# Designing a nanobody against a YCII-related domain-containing protein

The target is a bacterial YCII-related domain-containing protein.

Target sequence: MKYLALIYSAPDAGPQPDSPEFGPYMAVWQSITDTYTNDGVMVAGEALQPVETATSIRIRNGKTELTDGPFAETKEHLGGFYMFECDTLDDAIRYAKMIPTTEHGTVEVRPIMTFE

Starting nanobody, numbered sequentially along its chain: QVQLQESGGGLVQPGGSLRLSCAASGSISSINVMGWYRQDPGKGRELVALILNNGKTYYAGSVKGRFTISRDNAKNTVYLEMSSLKPEDTAVYYCNAVRRSGGIFFPFFWGQGTQVTVSS

The two are predicted to dock like this:
């Protein structure tokens, strides 16, 4: 089954480059990419451009409304995603817990609809 | 895609110096972290040094004070000046680049590696 892991963070959250935590933090990002590939669970993944590049679109009464920036005003913004293919939600959560963003932001795991 | 080409490796005596270079090309506009990792045979890659687009740097404790990372934005090239080299610095050194946006560091790009050997 496929699961989407949506990664949310505040723009300046997480270890800063001049902190002692930054090296280990970067090493975890490198390590999880290898783990997902070696375990054969990563179907896709992308990092999004900064939130100020977003355009939000809605149509009301036949009128198109365009707004610069993200749809919701939140402290944590969608920064990217992984798509996992694994047997259970518990497996998907296990892989998602490895993402360093869980320590300073949020990862939302949601099963992708299947049609049998 | 991003291509990374390392150069500058070689054989050097303990206490010697080397300068590694890594030239980046391709789709590099969104790369904002570059650096160097090193690897002994049969082991994982160890982070050595990083440099961000804003010039901030990070060094592994084992190399701090002996190695200096820098970049030349006009040439899209990152350098590692290695001094006071020790036999334990012997490894294959890999140039690395990574995209960062929204608190995500993905994907990672790697060069082919350059051998550094420190022995008497």
């Amino acid at each position: 089954m496929k699961y989407l892991a949506l990664i949310y963070s505040a723009p300046d959250a997480g270890p800063q480059p001049d902190s002692p935590e930054f090296g280990p933090y970067m090493a975890v990002w490198q390590s999880i990419t290898d783990t997902y590939t070696n375990d054969g669970v990563m179907v896709a993944g992308e990092a999004l451009q900064p939130v100020e590049t977003a355009t939000s679109i809605r149509i009301r009464n036949g009128k198109t409304e365009l707004t610069d920036g993200p749809f919701a005003e939140t402290k944590e913004h969608l920064g990217g995603f992984y798509m996992f293919e694994c047997d259970t939600l518990d497996d998907a959560i296990r892989y998602a817990k490895m993402i360093p963003t869980t320590e300073h932001g949020t990862v939302e795991v949601r099963p992708i609809m299947t049609f049998e | 895609q991003v291509q990374l080409q390392e150069s500058g490796g070689g054989l050097v005596q303990p206490g010697g110096s080397l300068r590694l270079s890594c030239a980046a090309s391709g789709s590099i506009s969104s790369i904002n972290v570059m650096g160097w990792y090193r690897q002994d045979p049969g082991k994982g890659r160890e982070l050595v040094a990083l440099i961000l687009n804003n010039g901030k740097t990070y060094y592994a404790g084992s190399v701090k004070g002996r190695f200096t990372i820098s970049r030349d934005n006009a040439k899209n090239t990152v350098y590692l000046e290695m001094s006071s080299l020790k036999p334990e610095d012997t490894a294959v050194y890999y140039c690395n680049a990574v995209r960062r946006s929204g608190g995500i560091f993905f994907p990672f790009f790697w060069g082919q590696g350059t051998q550094v050997t420190v022995s008497s």

None of these binders has been made or tested, so every structure and binding effect here is a computed prediction.

## Trial 1

Is changing the binder's Leu52 to Ile, in CDR2, worth it?

Result: Not for binding, where little change is expected. Both side chains rest against the target's Pro17 and Phe22, so this greasy patch seems to accept either shape. The starting nanobody remains the best design so far.

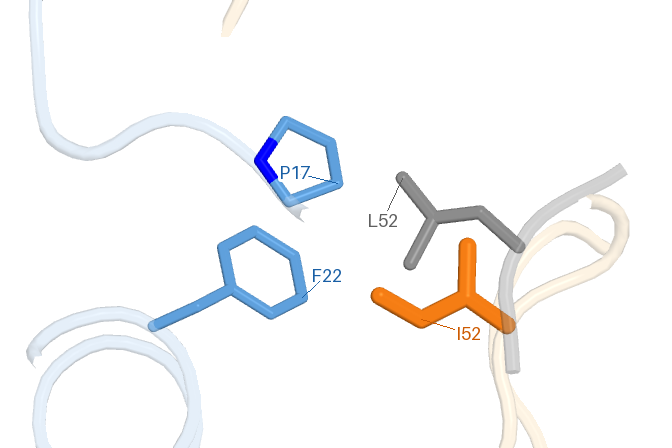
Leu52 to Ile beside target Pro17 and Phe22, with the old side chain gray, the new one orange and target residues blue. Here and below, any dashes link polar atoms that lie close in one sampled model; only those that persist from model to model count as bonds in the text.

## Trial 2

With Leu50 to Arg in CDR2, does the binder hold onto the target as well as before?

Result: No, it is predicted to hold on far less well. Leu50 lies against the target's Phe22 and Met26, whereas the Arg variant cannot be placed reliably. A long, charged side chain probably suits that hydrophobic surface poorly. Leucine stays.

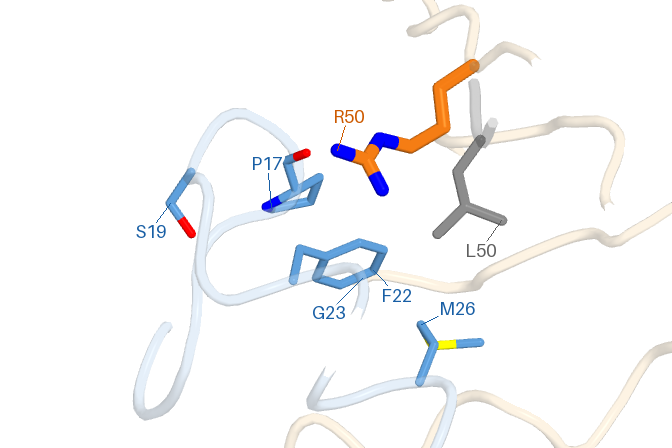
Leu50 to Arg near target Pro17, Phe22 and Met26.

## Trial 3

What is the verdict on Ser101 to Ile, Gly103 to Asn and Phe106 to Trp, all in the binder's CDR3?

Result: Detrimental to predicted binding. Beforehand, Ser101 hydrogen-bonds to the backbone of target Leu48, Gly103 grazes target Tyr25, Trp29 and Thr101, and Phe106 covers target Gly45, Glu46 and Tyr82. The variant's position is too uncertain to read new contacts, and no single substitution can be blamed. None is kept.

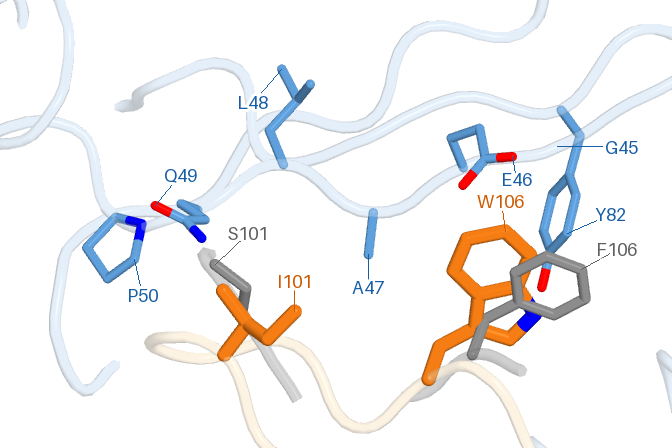
Phe106 to Trp and Ser101 to Ile, with target Gly45 through Pro50 and Tyr82.

## Trial 4

Is the interaction likely to be reinforced by Tyr58 to Arg in the binder's CDR2?

Result: No, it is predicted to be severely undermined. Tyr58 sits against target Gly23, and with Arg no dependable binding arrangement emerges. Glycine leaves the helix backbone exposed, which may favor a flat ring over a flexible, charged chain. The substitution is dropped.

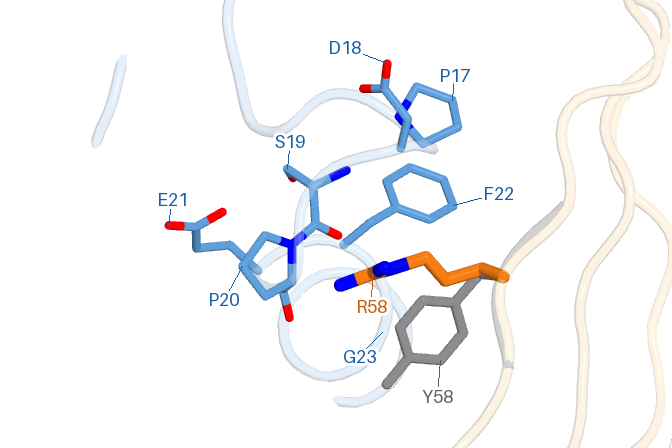
Tyr58 to Arg, laid onto the earlier design's pose, beside target Pro17 through Gly23.

## Trial 5

Would Ser101 to Asp in the binder's CDR3 tighten or loosen the grip?

Result: Neither, by prediction. Asp gives up the hydrogen bond to target Leu48, keeps touching Gln49 and reaches Pro50, while binder Ile104 picks up target Gly80. The gains may offset the loss. Serine stays.

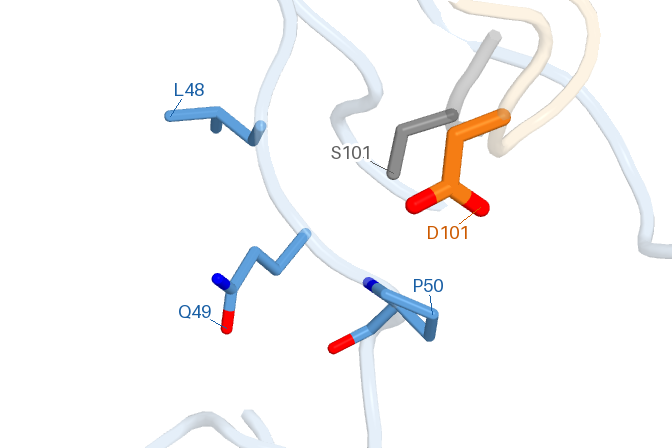
Ser101 to Asp beside target Leu48, Gln49 and Pro50.

## Trial 6

Is it worth combining the binder's Leu50 to Asn in CDR2 with Ser101 to Glu and Gly103 to Phe in CDR3?

Result: Probably not; binding is predicted to fall. The new contacts are unknown, because the variant has no trustworthy placement. Asn may serve target Phe22 and Met26 poorly, or Glu and Phe may crowd the loop, but these effects cannot be separated. All are discarded.

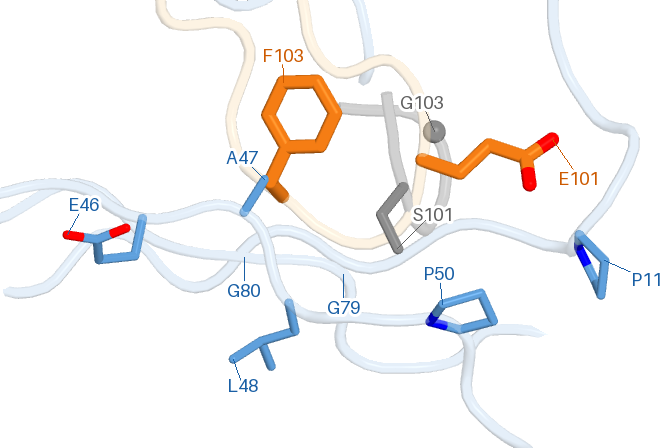
Gly103 to Phe and Ser101 to Glu, laid onto the earlier design's pose, near target Pro11, Leu48 and Gly79.

## Trial 7

Does the binder hold on as well with Gly102 to Asp in CDR3?

Result: Yes, and it is predicted to hold even better. Glycine only brushes target Ser9, whereas Asp rests against Ser9 and Pro11 and hydrogen-bonds to His77. Binder Arg99 also gains a salt bridge to target Glu46, though binder Phe105 loses Phe22. A short polar side chain plausibly anchors the loop here. This becomes the best design so far.

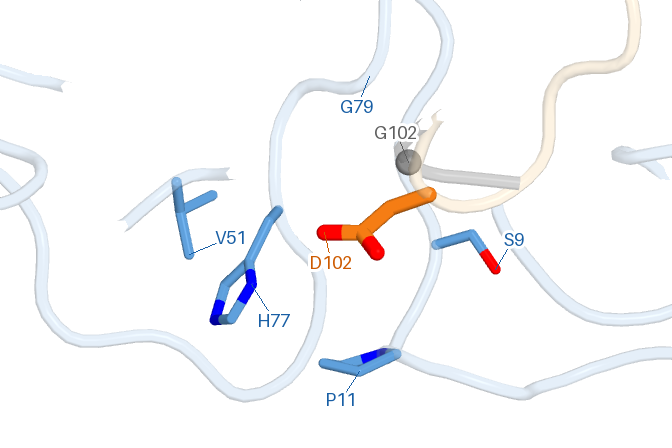
Gly102 to Asp among target Ser9, Pro11 and His77.

## Trial 8

What is the verdict on Ser101 to Pro, Phe105 to Tyr and Phe108 to Ser in the binder's CDR3?

Result: Detrimental, the prediction says. Pro touches target Pro50 but loses serine's hydrogen bonds to the Leu48 and Gly79 backbones. Tyr keeps the contacts with target Tyr25, Met26 and Trp29 and adds Phe22 and Gln30. Ser108 trades a ring lying across target Met26, Trp29 and Gln30 for a hydrogen bond to Gln30. The losses may outweigh the gains, though no substitution is isolated. None is carried forward.

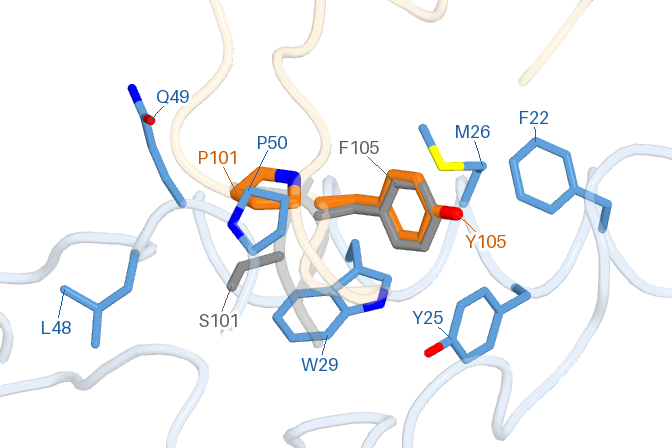
Phe105 to Tyr and Ser101 to Pro, with target Tyr25, Met26, Trp29 and Pro50.

## Trial 9

Is Arg100 to Glu in the binder's CDR3 likely to reinforce the interaction?

Result: No, the modelled interaction is undermined. Arg100 just reaches target Asp12, while Glu makes no lasting contact, and the salt bridge from binder Arg99 to target Glu46 disappears. Reversing the charge near an acidic residue may unsettle the loop. Arginine stays.

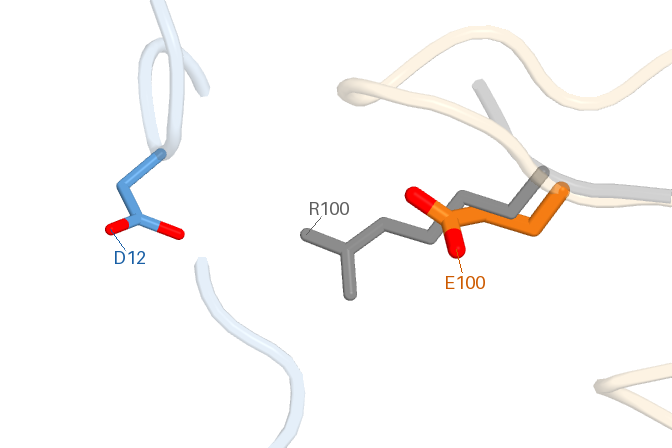
Arg100 to Glu near target Asp12.

## Trial 10

Would Gly103 to Ala in the binder's CDR3 tighten or loosen the grip?

Result: Neither, most likely. Ala keeps the backbone hydrogen bond to target Thr101 and adds contacts with Ile7, Tyr8 and Gly79. However, binder Ile104 loses target Gly79 and Gly80, and binder Ser101 loses its bond to Leu48. The methyl group seems to fit without net benefit, and the best design so far is unchanged.

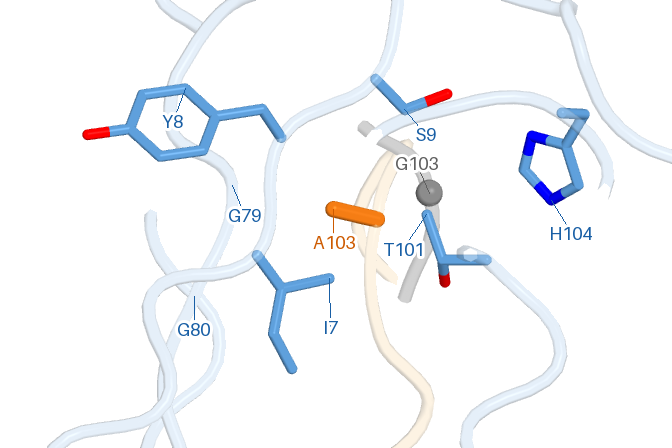
Gly103 to Ala among target Ile7, Tyr8, Gly79 and Thr101.

## Trial 11

Is it worth making the binder's Tyr58 to Trp in CDR2 together with Gly103 to Ala and Phe106 to Trp in CDR3?

Result: Probably, yes; a gain in binding is predicted. Trp58 leaves target Pro17 and Phe22, spans Gly23 and Pro24, and hydrogen-bonds to the Pro20 backbone. Ala103 again meets target Ile7 and Gly79. Trp106 retains most of phenylalanine's contacts, including target Met42 and Tyr82, and hydrogen-bonds to the Gly45 backbone.

Tryptophan offers both a broad ring and a hydrogen-bond donor, which may suit these surfaces. Ala103 alone was neutral, but the credit cannot be divided further. All three substitutions enter the best design so far.

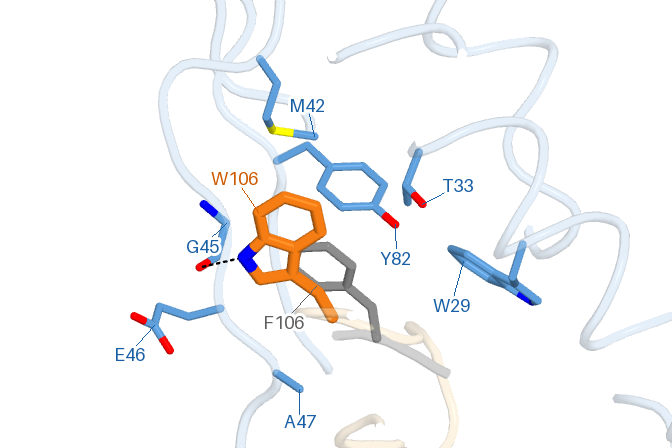
Phe106 to Trp beside target Thr33, Met42, Gly45 and Tyr82.

## Trial 12

With Ile104 to Ser in CDR3, does the binder hold on as well as before?

Result: No, its predicted hold is weaker. Ile104 nestles among target Ile7, Trp29, Ala47, Gly80, Phe81 and Tyr82, while Ser reaches only Ile7 and Trp29. A small polar group probably leaves this hydrophobic pocket underfilled. Isoleucine stays.

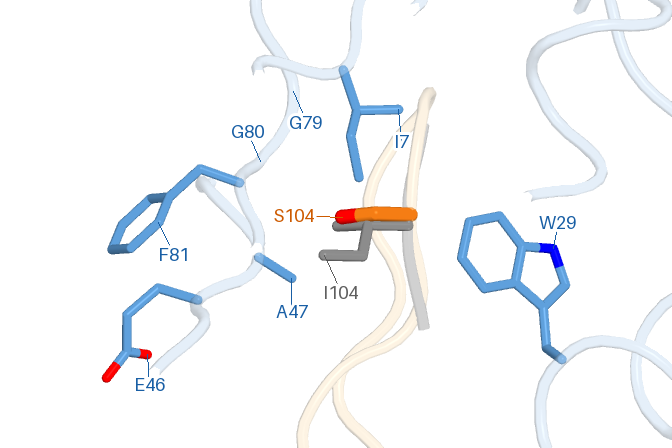
Ile104 to Ser among target Ile7, Trp29, Ala47 and Phe81.

## Trial 13

What is the verdict on Ile104 to Phe in the same binder loop?

Result: Strongly detrimental to predicted binding. Phe keeps isoleucine's partners and adds target Glu46, but binder Asp102 loses target Pro11, and binder Ala103 loses Ile7 and Gly79. The ring may be too bulky and displace its neighbors, although the contacts do not fully explain so large a drop. Isoleucine is retained.

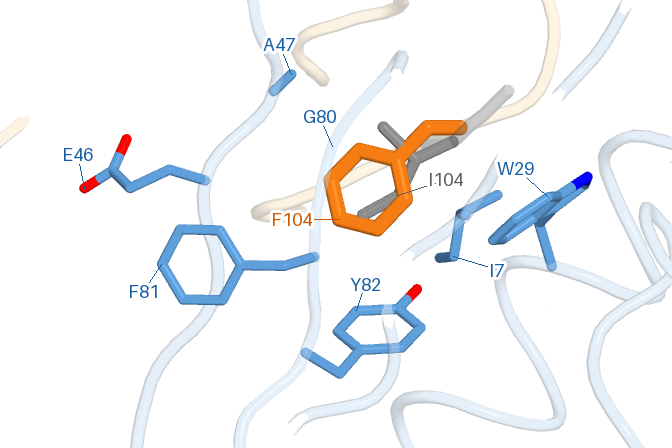
Ile104 to Phe among target Ile7, Trp29, Glu46 and Tyr82.

## Trial 14

Is the interaction likely to be reinforced by Phe105 to Val in the binder's CDR3?

Result: Yes, it is predicted to be reinforced. Val keeps target Met26 and Trp29 while giving up Phe22, Tyr25 and a backbone hydrogen bond to Tyr82. Meanwhile, binder Arg100 meets target Met26 and hydrogen-bonds to the Pro15 backbone, and binder Leu52 reaches Phe22. The smaller side chain may make room for these contacts. Val105 joins the best design so far.

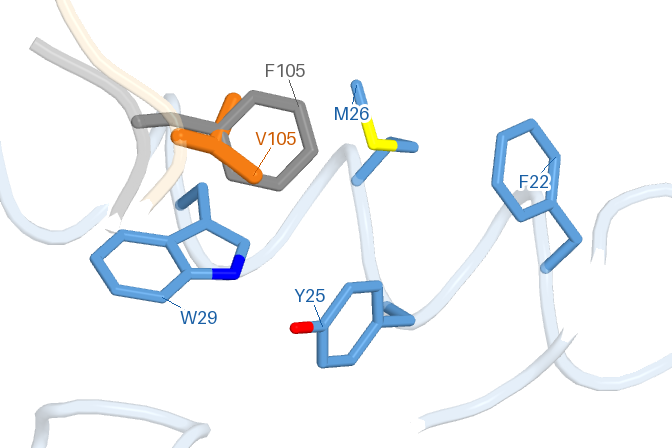
Phe105 to Val beside target Phe22, Tyr25, Met26 and Trp29.

## Trial 15

Would Trp106 to Ser in the binder's CDR3 tighten or loosen the grip?

Result: Loosen it, by prediction. Ser still hydrogen-bonds to the target's Gly45 backbone and adds a backbone bond to Ala47, but it abandons Met42, Glu46 and Tyr82. Binder Arg100 also loses target Pro15 and Met26. Hydrogen bonds apparently cannot replace the ring's broad coverage, so tryptophan stays.

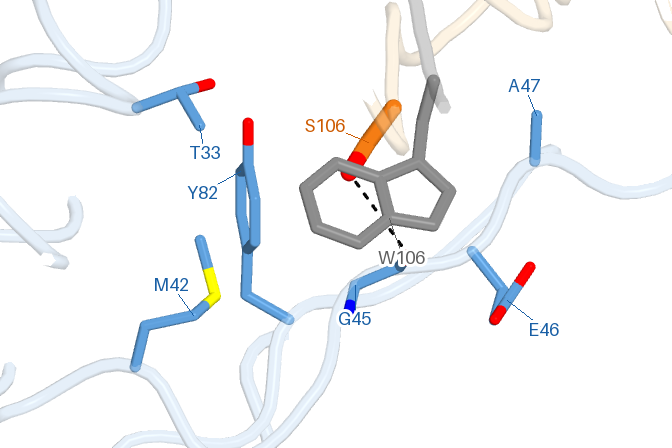
Trp106 to Ser near target Met42, Gly45, Ala47 and Tyr82.

## Trial 16

Is Asp102 to Ser in the binder's CDR3 worth it?

Result: Not for binding; no real change is expected. Asp now hydrogen-bonds to target Ser9 and the Asp12 backbone and touches Pro11, but sits near Asp12's like charge. Ser removes that repulsion, hydrogen-bonds to Ser9 and Ala10, and touches Asp12 and Ala13. Polar contact therefore seems to matter more than negative charge. Aspartate is kept.

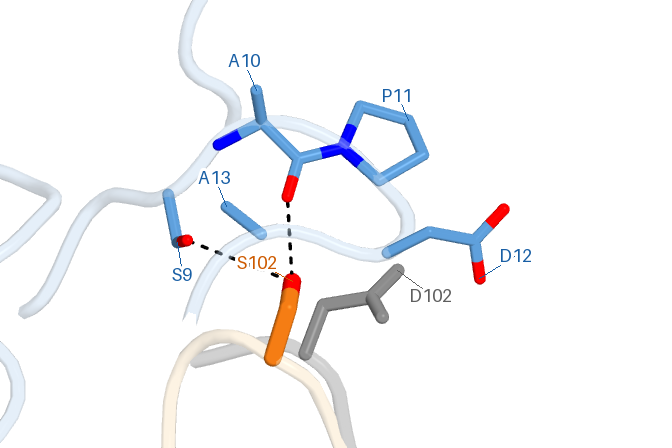
Asp102 to Ser beside target Ser9 through Ala13.

## The best design overall

The design from trial 14 carries Tyr58 to Trp, Gly102 to Asp, Gly103 to Ala, Phe105 to Val and Phe106 to Trp. It is predicted to bind far better than the starting nanobody, with a confidently modelled interface.

Final sequence: QVQLQESGGGLVQPGGSLRLSCAASGSISSINVMGWYRQDPGKGRELVALILNNGKTWYAGSVKGRFTISRDNAKNTVYLEMSSLKPEDTAVYYCNAVRRSDAIVWPFFWGQGTQVTVSS

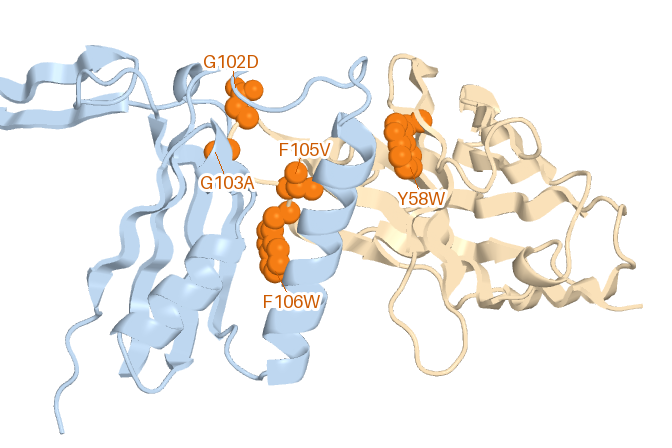
The final complex, with the target pale blue, the binder pale orange and the side chains that differ from the start as orange spheres.

## What this target wants from a binder

The predictions favor a largely hydrophobic CDR3 with closely matched sizes. Binder position 104 prefers isoleucine in the pocket around target Ile7, Trp29 and Tyr82. Position 105 does better with compact valine than phenylalanine, while 106 wants a broad ring over target Met42, Gly45 and Tyr82. Position 102 favors a short polar side chain, Asp or Ser, near target Ser9, and 103 accepts Gly or Ala.

Along the target's helix, the favored binder residues are leucine at 50 and leucine or isoleucine at 52, both against Phe22, and an aromatic ring at 58 over Gly23. Binder Tyr37, Phe108 and Trp110 complete the interface around target Gln30.

The predictions argue against arginine at binder positions 50 and 58, glutamate in place of Arg100, serine at 104 or 106, and especially an oversized ring at 104.